Designing a nanobody against a bacterial mRNA interferase

The target is a bacterial mRNA interferase, an enzyme that cuts messenger RNA. Its binding site combines strands with neighbouring loops, and the binder is a nanobody of 113 residues.

Target sequence: MERGEIWLVSLDPTAGHEQQGTRPVLIVTPAAFNRVTRLPVVVPVTSGGNFARTAGFAVSLDGAGIRTTGVVRCDQPRTIDMKARGGKRLERVPEAIMDDVLGRLATILT

Starting nanobody: QVQLQESGGGLVQPGGSLRLSCAASGTGASLDDMGWYRQAPGKERELVASIYGGDSRYYAESVEGRFTISRDNVKNTLYLQMNSLKPEDTAMYYCRDEDSGSWGQGTQVTVSS

Numbering runs sequentially along each chain, without an antibody scheme. All structures here are modelled, so every effect on binding is a prediction rather than a measurement.

The target's strands contribute L8, T22, R23, P24, V45, T46 and L90, and its loops add D12, Q19 to G21, S47, G48 and T68 to G70. Initially, the binder's D33 and D99 form salt bridges with target R23, while binder R96 pairs with target D12. Each variant modifies the best design so far and is compared with it.

What does S100F do in the binder's CDR3 loop? It underperforms in silico. Serine's backbone hydrogen-bonds to target Q20, whereas the phenylalanine variant has no reliable pose. A large ring may suit this polar spot poorly.

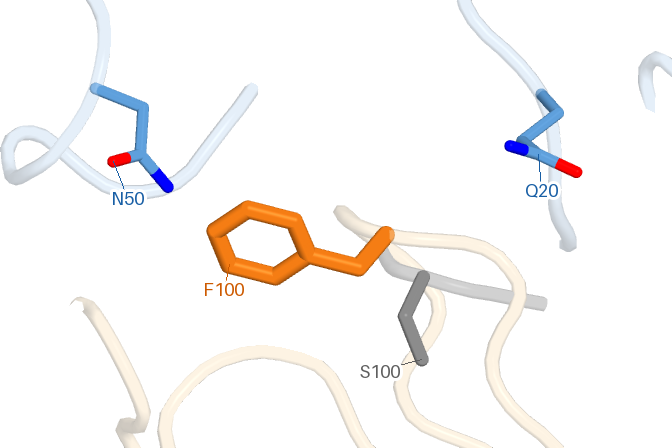
S100F is shown near target Q20 and N50, with the old side chain gray, the new one orange and target residues blue. Dashes in these pictures mark polar contacts in a single prediction; only those that persist from model to model count as bonds in the text.

How does Y58V+D99Y fare? This pair also underperforms, and its placement is uncertain. In CDR2, Y58 rests against target L8 and K88, while CDR3's D99 pairs with target R23. Either the smaller side chain or the lost charge could be responsible.

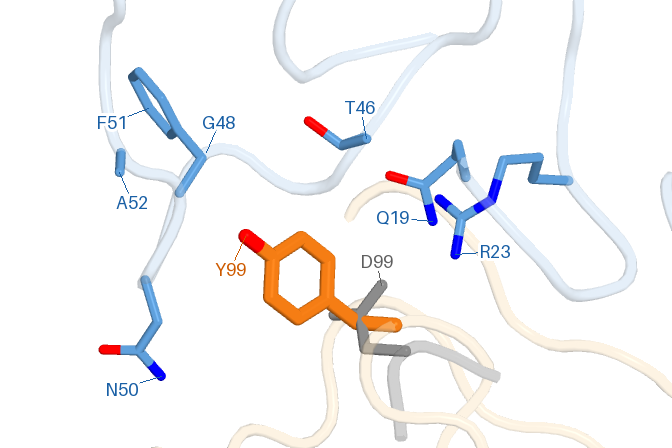
D99Y is shown with target Q19, R23 and T46.

What about E98S+G101F, both in CDR3? The variant underperforms in silico. Binder E98 lies against target G21 and T22 and hydrogen-bonds with T22 and R23, while G101 only grazes target Q20. No dependable pose emerges to separate the two effects.

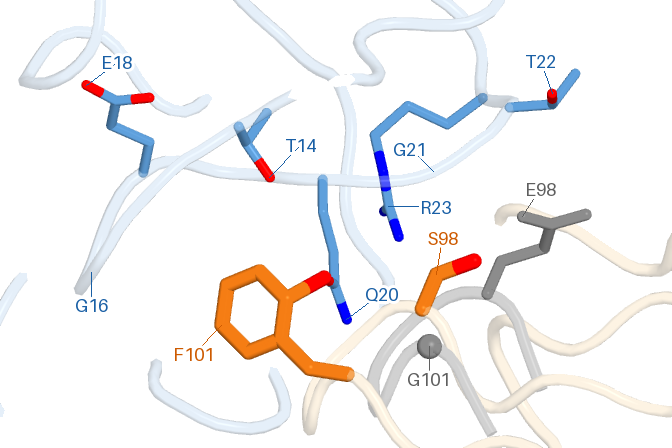
E98S+G101F is shown with target Q20, G21, T22 and R23.

And E98F+S100T? It underperforms too, without a settled pose. Phenylalanine lacks the glutamate's charge and side-chain hydrogen bonding, and threonine adds a branch beside target Q20. Either might disturb the loop.

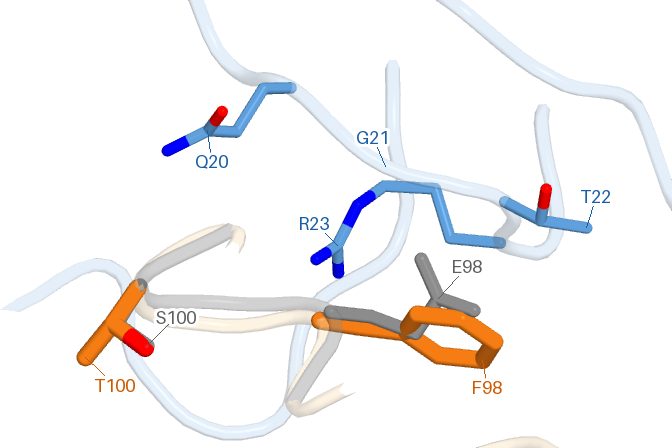
E98F+S100T, overlaid on the earlier pose, is shown with target Q20 to R23.

What follows from S56P+D99S? The variant performs about equally in silico and is not kept. Binder position 56 loses its hydrogen bond to the backbone of target R67, and position 99 loses its bonds to Q20 and R23. New contacts from binder Y52 to target V45 and T46 may compensate.

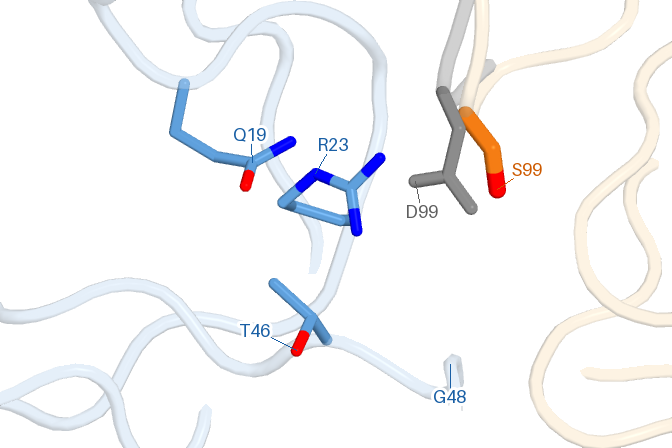
D99S is shown with target Q19, R23, T46 and G48.

How does CDR1 respond to L31I+D32M? The pair outperforms in silico and is carried forward. Binder position 31 makes no lasting target contact either way, and methionine sits against target S47 as aspartate did. The contacts leave the gain unexplained.

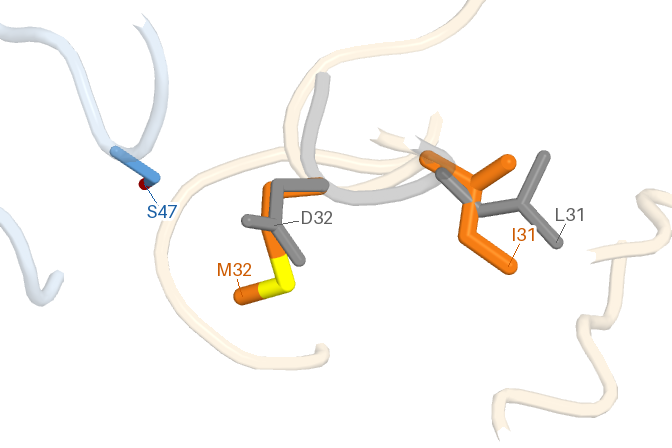
L31I+D32M is shown beside target S47.

What happens with G53D in CDR2? It outperforms and is kept. In this design, glycine only brushes target S47 and T69, whereas aspartate packs against S47 and hydrogen-bonds to both through its backbone. Binder Y52 also gains contacts with target T22 and R23, suggesting that the loop seats more snugly.

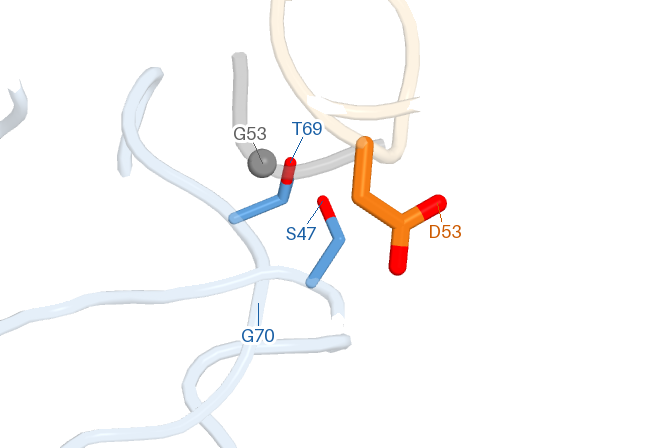
G53D is shown with target S47, T69 and G70, with the old binder overlaid on the new pose.

What is the effect of E98Q? It underperforms in silico. Glutamine preserves the contacts with target G21, T22 and R23, so lost bonds do not explain the result. The missing negative charge, close to the positive R23, is a plausible cause.

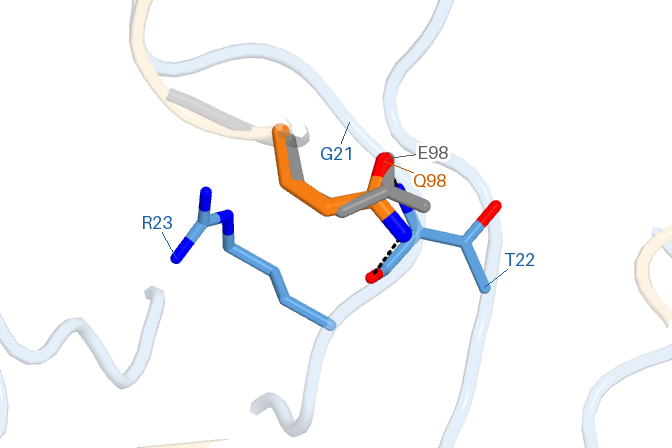
E98Q is shown with target G21, T22 and R23.

Where does D33F+S56N+Y58F lead? It underperforms by a wide margin, with no reliable pose. Binder D33 pairs with target R23 and hydrogen-bonds to T46 and S47, S56 bonds to target R67 and T69, and Y58 to target T68. Phenylalanines cannot supply those polar side-chain bonds, though no single substitution can be blamed.

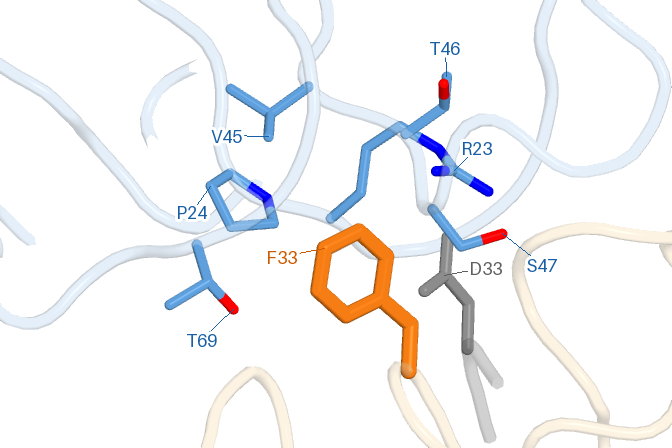
D33F is shown with target R23, T46 and S47.

How does D53G+S56G+R57I compare? This CDR2 variant underperforms. G53 still bonds to target T69 but loses S47, G56 gives up serine's hydrogen bonds, and position 57 stays marginal. Binder Y52 also loses target T22 and R23, consistent with undoing the earlier seating.

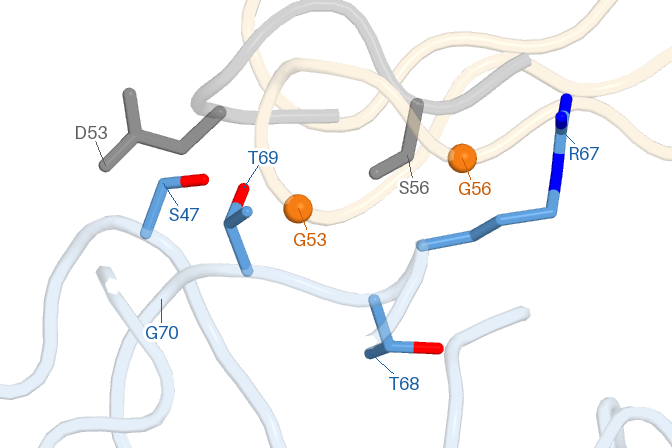
D53G+S56G is shown with target S47, R67 and T69.

What comes of D53E+E98N+S100T? The variant underperforms heavily in silico and cannot be placed with confidence. It lengthens the acid beside target S47, shortens and neutralizes the one beside target T22, and adds a branch near target Q20. Their separate effects are unknown.

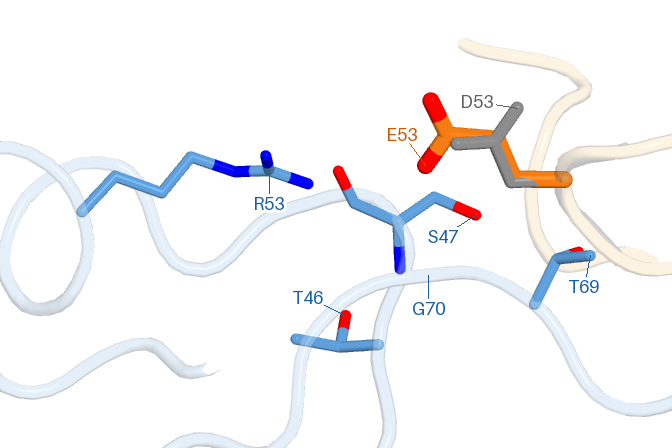
D53E, overlaid on the earlier pose, is shown with target S47, T69 and G70.

What about Y52I+D53G+S100Q? It outperforms, and all three substitutions are carried forward. Isoleucine keeps tyrosine's packing against target R23 and P24 but drops L8 and T22. G53 trades target S47 for a backbone bond with G70, and binder D55 and S56 gain backbone bonds to target T69. Q100 retains the bond to target Q20. CDR2 appears to settle differently against the target loop.

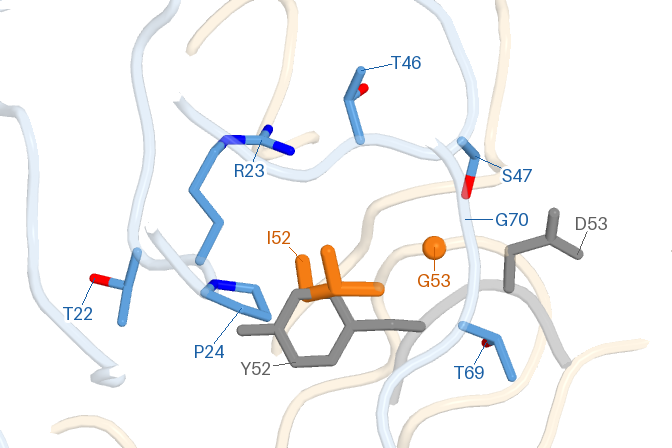
Y52I+D53G is shown with target R23, P24, T69 and G70.

How does S56H fare? It underperforms sharply in silico. Histidine contacts target R67 and T68 in place of serine's bonds to T69, and the backbone bonds from binder G53 to target G70 and binder D55 to target T69 disappear. The ring probably displaces the loop.

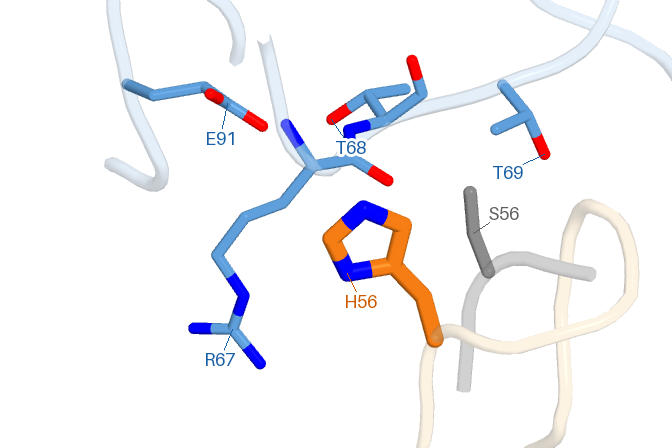
S56H is shown with target R67, T68 and T69.

What does the reversal I52Y do? It underperforms. Tyrosine reaches target L8 and L90 as well as P24, but three CDR2 backbone bonds to target T69 and G70 vanish and only one appears. This isolates a benefit of isoleucine, whose smaller size may let the loop approach closely.

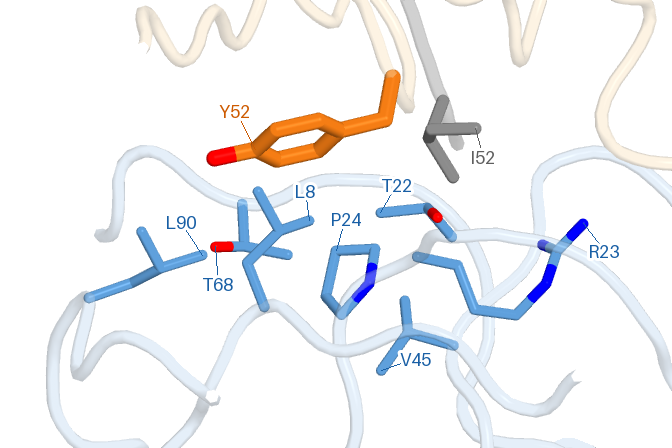
I52Y is shown with target L8, P24 and L90.

And S56G alone? The variant outperforms in silico and is kept. Glycine retains the backbone bond to target T69 while shedding serine's side-chain bonds, so added contacts are not the reason. Its flexibility may ease this arrangement of the loop, which differs from the one where S56G was first tried.

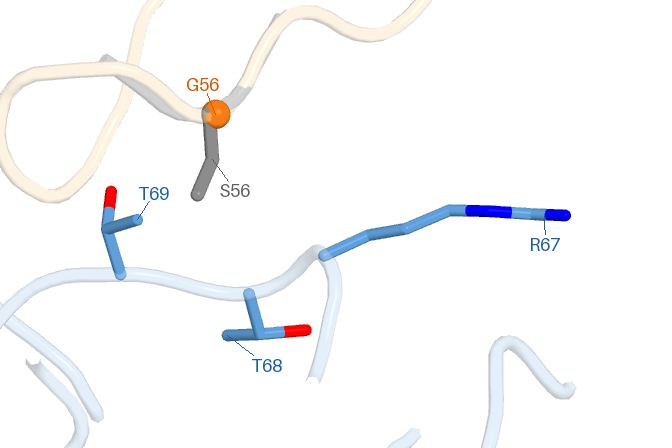
S56G is shown with target R67, T68 and T69.

What results from I52M+D55E+R96D? It underperforms greatly, leaving the pose unresolved. Two CDR2 side chains lengthen, near target P24 and T69, and CDR3's R96 can no longer pair with target D12. Repulsion between the two aspartates is plausible but is not tested alone.

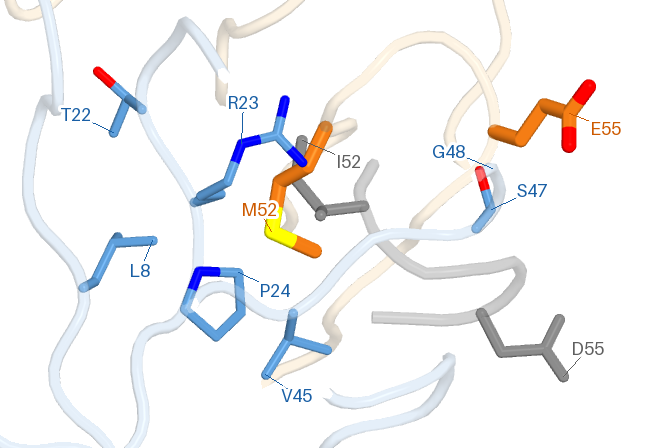
I52M+D55E is shown with target R23, P24, V45 and S47.

How about Y58M+R96S? This pair underperforms markedly, again without a trustworthy pose. It removes both the ring covering target L8, P24 and L90 and the arginine that binds target D12 and Q20. Either loss could matter.

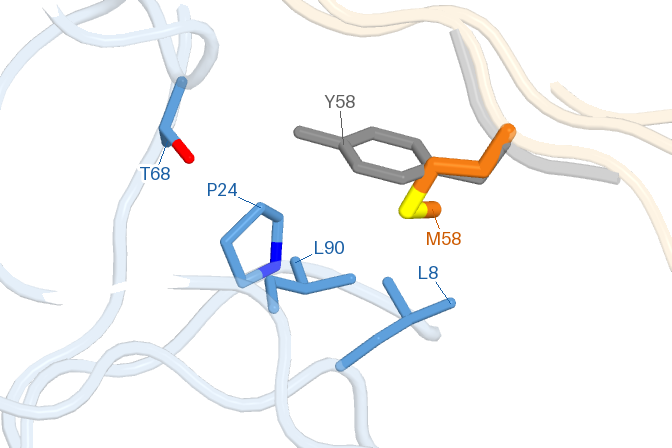
Y58M, overlaid on the earlier pose, is shown with target L8, P24 and L90.

What does G53N bring? It underperforms by a large margin in silico, with no convincing pose. Glycine's backbone bonds to target T69 and G70. Since the similarly sized aspartate helped alongside binder Y52, the rearranged loop may now leave no room for a side chain.

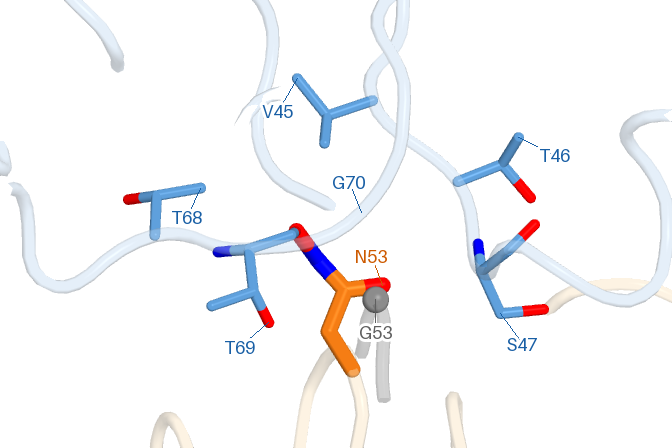
G53N is shown with target S47, T69 and G70.

The best design overall carries L31I+D32M+Y52I+S56G+S100Q. It far outperforms the starting nanobody in silico, and its predicted interface is moderately confident.

Final nanobody: QVQLQESGGGLVQPGGSLRLSCAASGTGASIMDMGWYRQAPGKERELVASIIGGDGRYYAESVEGRFTISRDNVKNTLYLQMNSLKPEDTAMYYCRDEDQGSWGQGTQVTVSS

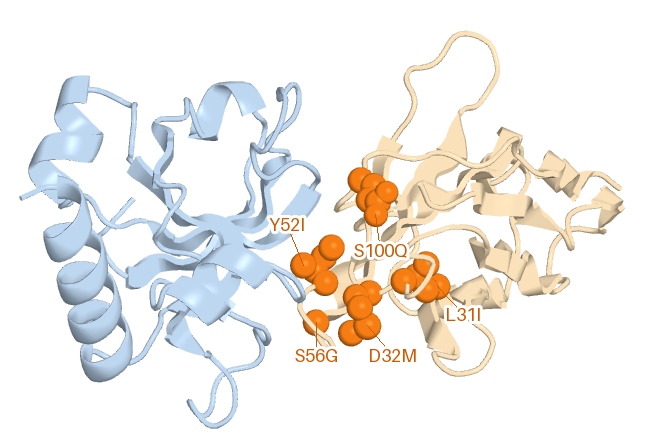
The final complex shows the target in pale blue, the binder in pale orange and the changed side chains as orange spheres.

Against this target, the predictions favor a compact CDR2, with binder I52 against target R23 and P24, and glycines at 53 and 56 bonding through their backbones to the target's T69 and G70 loop. Binder Y58 covers the hydrophobic L8, P24 and L90, while M32 rests on target S47 and Q100 bonds to target Q20, though neither of the last two substitutions is tested alone.

The favored designs also keep binder D33 and E98 acidic near target R23, and R96 basic opposite target D12. Only E98 has support from a single substitution, and the D99 salt bridge appears more dispensable. The predictions argue against neutralizing position 98, placing phenylalanine at 100, or crowding the final CDR2 with tyrosine at 52, asparagine at 53 or histidine at 56.